Biochemist: The target is an Apple domain-containing protein from stony corals (Scleractinia), possibly just one domain of it.

Target sequence: MVLTCRFPVLLTLCQMFSGLIAQHCSRQVSVYEMMLQRHIFKILIVETSNTLECLTACNDEKRCQSFNFVVSKNICEMNNRTKEARPEDFVLDSDRYYYGRVRNRVPLGSIPELPAESCKEIKASEGEQAVSGNYWFKSNLPKYAVLVHCDMKTEGKA

Starting binder, a 79-residue minibinder: NKRRQDLAAQVIQTVLQPSRERRAAAGIPATEEDKVEPPVKGGIREFNAPPDAVPDYYEEMRKLDAELEREEAAEAANQ

Predicted complex (target, then binder):
Amino acid sequence: MVLTCRFPVLLTLCQMFSGLIAQHCSRQVSVYEMMLQRHIFKILIVETSNTLECLTACNDEKRCQSFNFVVSKNICEMNNRTKEARPEDFVLDSDRYYYGRVRNRVPLGSIPELPAESCKEIKASEGEQAVSGNYWFKSNLPKYAVLVHCDMKTEGKA
Amino acid sequence: NKRRQDLAAQVIQTVLQPSRERRAAAGIPATEEDKVEPPVKGGIREFNAPPDAVPDYYEEMRKLDAELEREEAAEAANQ
Repeated sequence: MVLTCRFPVLLTLCQMFSGLIAQHCSRQVSVYEMMLQRHIFKILIVETSNTLECLTACNDEKRCQSFNFVVSKNICEMNNRTKEARPEDFVLDSDRYYYGRVRNRVPLGSIPELPAESCKEIKASEGEQAVSGNYWFKSNLPKYAVLVHCDMKTEGKA
Repeated sequence: NKRRQDLAAQVIQTVLQPSRERRAAAGIPATEEDKVEPPVKGGIREFNAPPDAVPDYYEEMRKLDAELEREEAAEAANQ
């Protein structure tokens, strides 16, 4: 986990040489040279060579869980999953940064527009904060999400 | 960097935007990913990515990267 807030003095020289400006007071998780595959729902081509436009767009999008930033082309690939939810799809890519949404992220399965595929996925996505209850799941019928009960005391046990 | 972005936009339009039309022609009901969104003002270009088009997006972007690498190598050899 890389935190970019609260250390502007320590990061000043490194950020200038790397070309990365990371002055932000939010709890952001960025991982260079990694991407989350297969979960893109929206793609933006932004004008600047930094992630600020991507962060702003993701914060305005309720389905956004994370994004991949394509450095060579200034592309934001917005994902409807986090790396925690789908670790099998979190892979190396030298031209990308992965950015996990922390601020105001909608929990997986808490709205019908962000349906889960299993209780285990929700537990992985939300971690120890996952509570038992009803969550939205994708149904076989298009346009429909269904409520399913998850018992989080037994899900995701290693 | 502008040229790379324009080429990427062409790839995205070729692969992602028409997927909605193919699904409608096949009788698949429209979803949130199928909605047409207006361009974001200020030069940002925005594209919905239907799940069935995402593998083709990766494949075509890989082809574009390979072409750009070849062009850069050829230009370096000419200098």

Where does the binder sit?

Structural biologist: Along the target strand running from Phe41 to Val46, and against nearby residues including Ile40, Lys73 and Glu77. The binder pairs its second strand with that strand and brings both helices alongside. All structures and binding changes here are computed predictions, not measurements.

Biochemist: The first trial is Y57D. What does the tyrosine touch?

Structural biologist: From the binder's second helix, it rests on target Ile40, Ile43 and Glu77, and hydrogen-bonds to Glu77. The variant ranks far lower, with no reliable placement on the target. Aspartate probably leaves the isoleucines uncovered while bringing negative charge toward the glutamate.

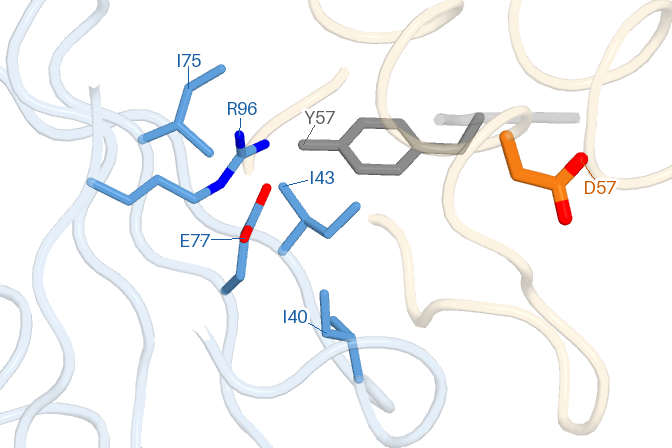
Y57D near target Ile40, Ile43 and Glu77, with the old side chain gray, the new one orange and target residues blue. Dashes in these pictures mark polar contacts in a single prediction; the text follows the consensus of the predictions, so the two can differ.

Biochemist: What about F47Y, in the binder's second strand?

Structural biologist: Phe47 makes a backbone hydrogen bond with target Ile43 and lies against Ile43 and Ile45. The swap is predicted to be neutral, so the starting design remains the incumbent. Tyrosine keeps the bond and the Ile45 contact, apparently enough even without packing on Ile43.

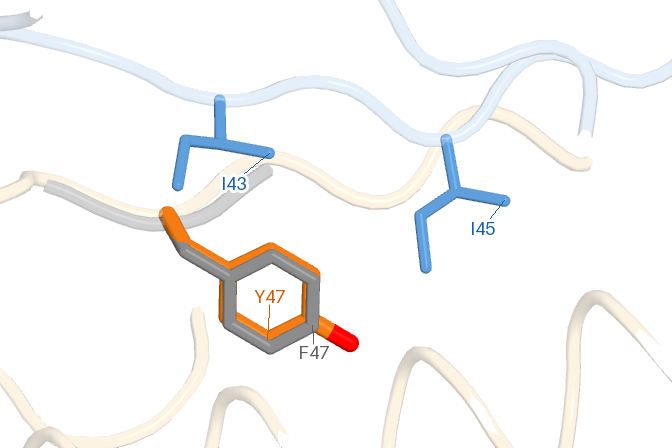
F47Y beside target Ile43 and Ile45.

Biochemist: And F47I, replacing that same ring on the two isoleucines?

Structural biologist: It scores below the incumbent. The backbone bond survives, but the side chain packs on neither isoleucine. Binder Gln5 also loses target Ile45 and Val46, although binder Ala8 now meets target Lys73. A short, branched side chain seems a poor substitute for a broad ring.

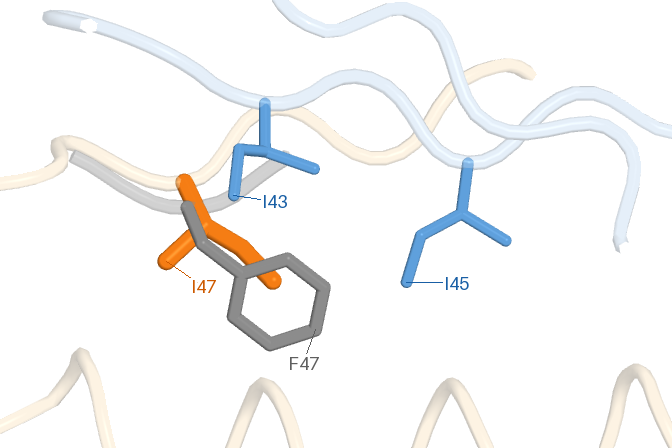
F47I beside target Ile43 and Ile45.

Biochemist: How does M61D fare?

Structural biologist: Met61, in the second helix, leans on target Lys73. The swap is predicted to be strongly deleterious, and the binder's position becomes uncertain. Aspartate might seem a natural partner for lysine, but methionine probably covers its hydrocarbon stem, which a short, charged group cannot do well.

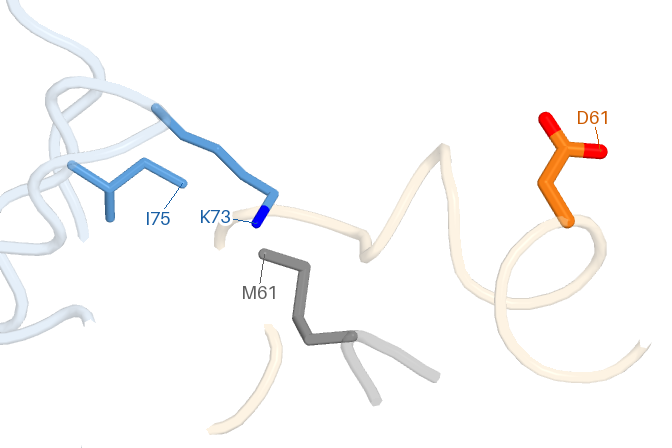
M61D laid onto the earlier design's pose, near target Lys73 and Ile75.

Biochemist: What happens with A49M?

Structural biologist: Ala49, in the loop after the second strand, touches target Ile40, Phe41 and Ile43, with a backbone hydrogen bond to Phe41. This variant ranks higher and becomes the incumbent. Methionine keeps all of that and also reaches target Lys42, so its longer nonpolar side chain likely covers more of the strand.

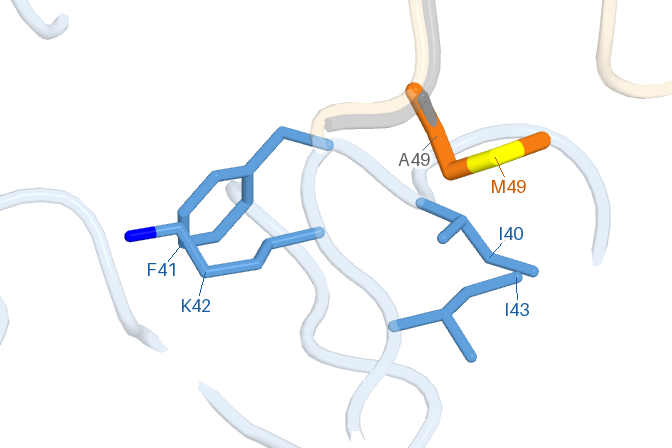
A49M among target Ile40, Phe41, Lys42 and Ile43.

Biochemist: With Met49 in place, what does P55D do?

Structural biologist: Pro55, in the second helix, has no lasting contact with the target. The swap is predicted to be harmless, but is not carried forward. Aspartate forms a salt bridge with target Arg38, though water may compete for both charges and leave little net gain.

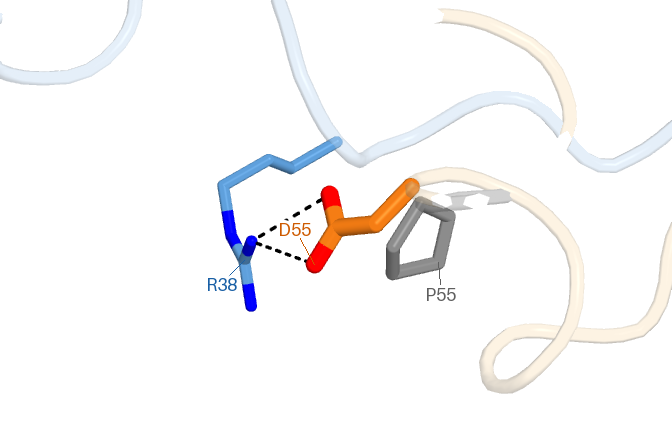
P55D near target Arg38.

Biochemist: And K41R, in the binder's first strand?

Structural biologist: Lys41 makes no steady target contact. The variant ranks about level, and the incumbent stays. Arginine preserves the charge and finds no partner on the target either.

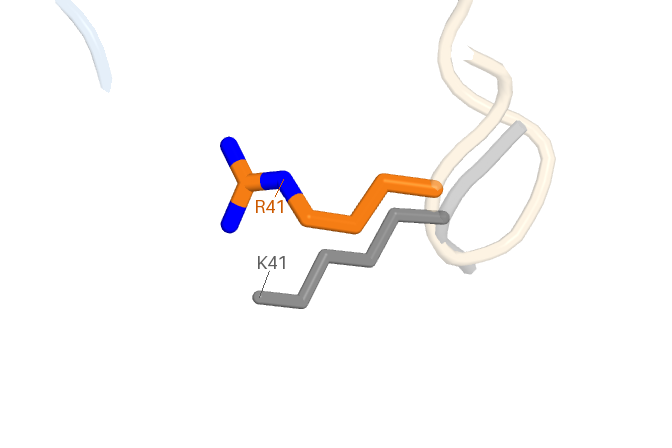
K41R, with no target residue close enough to draw.

Biochemist: How about F47M?

Structural biologist: In the incumbent, Phe47 packs on target Ile45 and keeps its backbone bond to Ile43. The swap is predicted to be harmful. Methionine retains both, but other contacts slip: binder Ile44 leaves target Val46, binder Met49 leaves target Lys42, and binder Val54 leaves target Ile40. A rigid ring may help seat its neighbours.

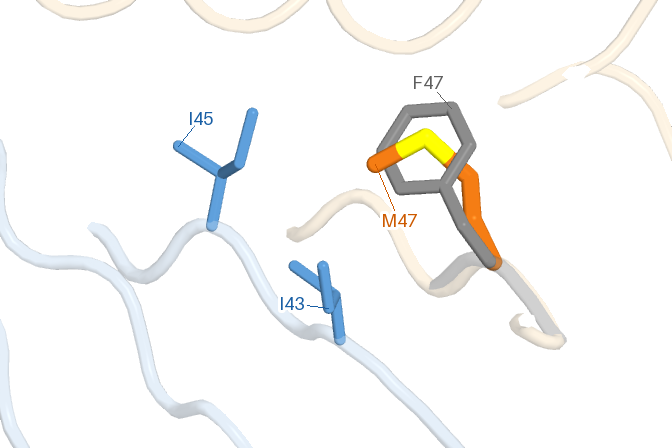
F47M beside target Ile43 and Ile45.

Biochemist: What does E67V do in the second helix?

Structural biologist: Glu67 does not engage the target. The prediction is neutral, and the swap is left behind. Valine makes no steady contact either, so the added hydrophobicity presumably has nothing on the target to cover.

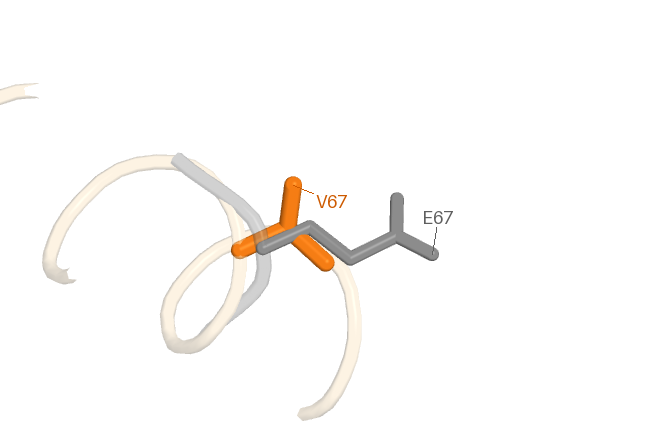
E67V, with no target residue near enough to show.

Biochemist: And K35R, in a binder loop?

Structural biologist: Lys35 also lacks a lasting target contact. The variant scores about the same as the incumbent, which stands. Arginine carries the same charge and likewise stays off the interface.

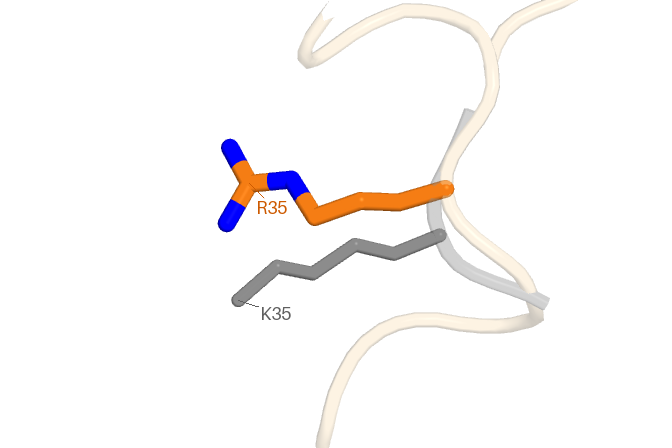
K35R, with no target residue within drawing distance.

Biochemist: What about P39I?

Structural biologist: Pro39 sits in the binder's first strand, without steady target contact. The variant scores above the incumbent and replaces it. Isoleucine has no steady contact either, so contacts don't explain the gain. It generally suits strands better than proline does and might stabilize the binder's fold, but that is conjecture.

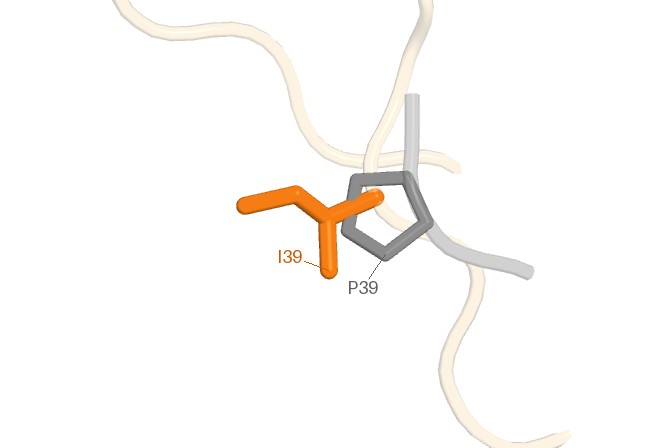
P39I, with no target residue close enough to appear.

Biochemist: The incumbent now carries Ile39 and Met49. How does M49Q compare?

Structural biologist: Met49 lies against the target from Ile40 through Ile43, with its backbone bonded to Phe41. The variant ranks lower. Glutamine keeps everything except the Lys42 contact, much the pattern alanine had. Since it is close to methionine in length, nonpolar character appears to matter as well as reach.

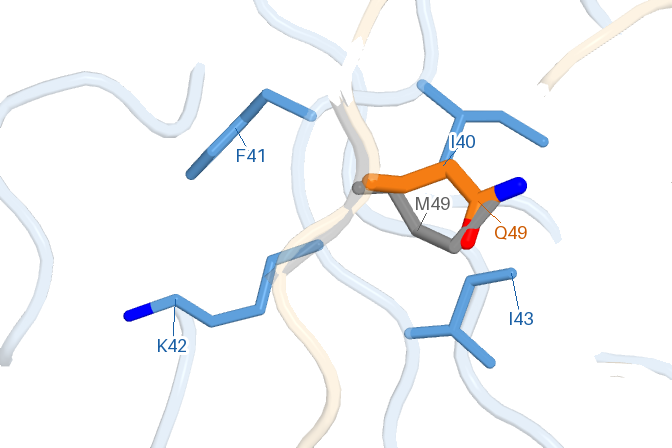
M49Q among target Ile40, Phe41, Lys42 and Ile43.

Biochemist: And D65L?

Structural biologist: Asp65, in the second helix, forms a salt bridge with target Lys73. This swap is predicted to be deleterious. Leucine gives up the bridge and touches target Asp95 instead. Binder Gln5 loses its hydrogen bonds to the backbone of target Val46 and Lys73, and binder Ile12 comes off target Ile43. The charge pair may help hold both helices in position.

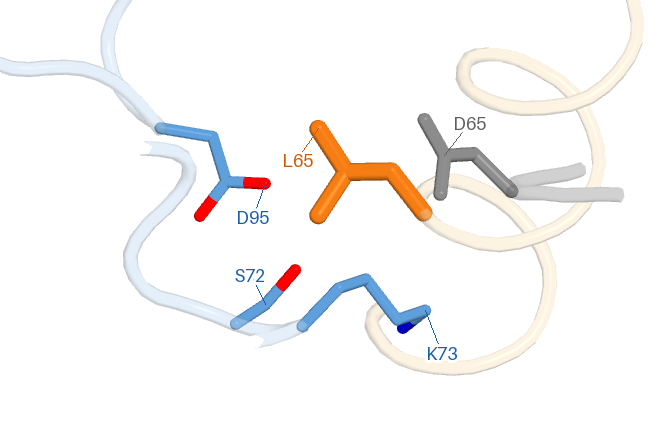
D65L near target Ser72, Lys73 and Asp95.

Biochemist: What does M61R do where methionine rests on target Lys73?

Structural biologist: It scores below the incumbent. Arginine puts positive charge near target Lys73 and Arg96, which probably repel it. With aspartate also disfavored, this spot seems to prefer nonpolar packing to a charge of either sign.

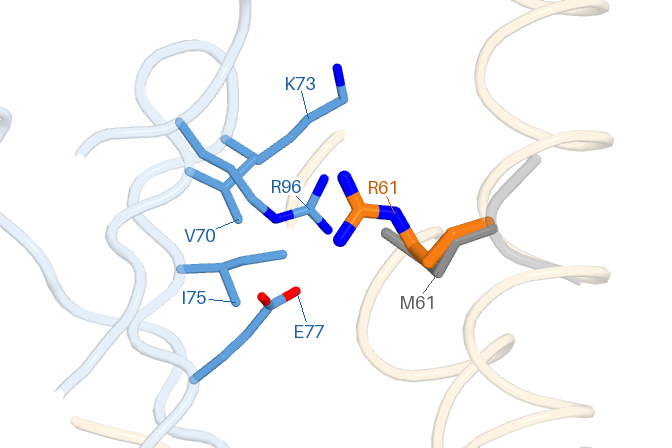
M61R near target Lys73, Glu77 and Arg96.

Biochemist: How about L64M, on the same helix?

Structural biologist: Leu64 only grazes target Lys73. The swap is predicted to be neutral and is not kept. Methionine does settle against the lysine, but perhaps adds little where binder Met61 and Asp65 already engage it.

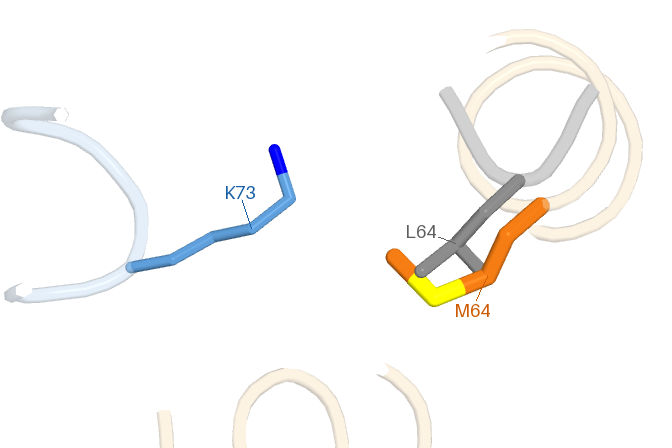
L64M beside target Lys73.

Biochemist: And F47Y, this time alongside Ile39 and Met49?

Structural biologist: Phe47 still packs on target Ile45 and bonds to the Ile43 backbone. The variant ranks about level, so phenylalanine stays. Tyrosine preserves both interactions, again suggesting that the ring matters and the hydroxyl is tolerated.

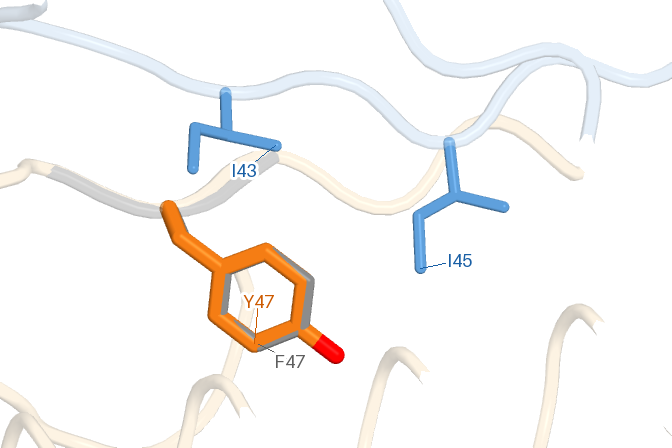
F47Y beside target Ile43 and Ile45.

Biochemist: Which design comes out best overall?

Structural biologist: The one carrying A49M and P39I. It ranks far higher than the starting design, with a confidently predicted interface, though whether it really binds is unknown.

Final sequence: NKRRQDLAAQVIQTVLQPSRERRAAAGIPATEEDKVEPIVKGGIREFNMPPDAVPDYYEEMRKLDAELEREEAAEAANQ

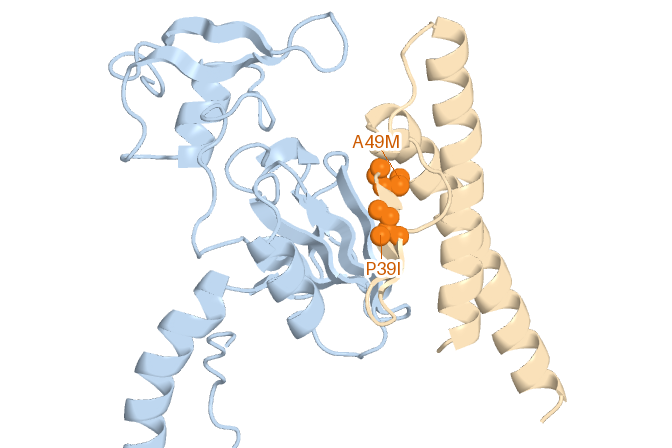
The final complex, with the target pale blue, the binder pale orange and the side chains changed by P39I and A49M as orange spheres.

Biochemist: So what does this target want from a binder?

Structural biologist: The predictions favor backbone pairing with target Phe41, Ile43 and Ile45, supplied by binder positions 49, 47 and 45, together with nonpolar cover for the target's isoleucines. Binder position 47 does best with an aromatic ring, and 49 with a long nonpolar side chain like methionine. Binder Tyr57 suits target Ile40 and Ile43 while hydrogen-bonding to Glu77. Target Lys73 appears to want both packing, from binder Met61, and a negative partner, binder Asp65. Away from the interface, isoleucine is preferred to proline at binder position 39.

In the binder, the predictions argue against aspartate at 57, either charge at 61, isoleucine or methionine at 47, glutamine at 49, and trading the salt bridge at 65 for leucine. An added contact alone, as at 55 or 64, need not improve predicted binding.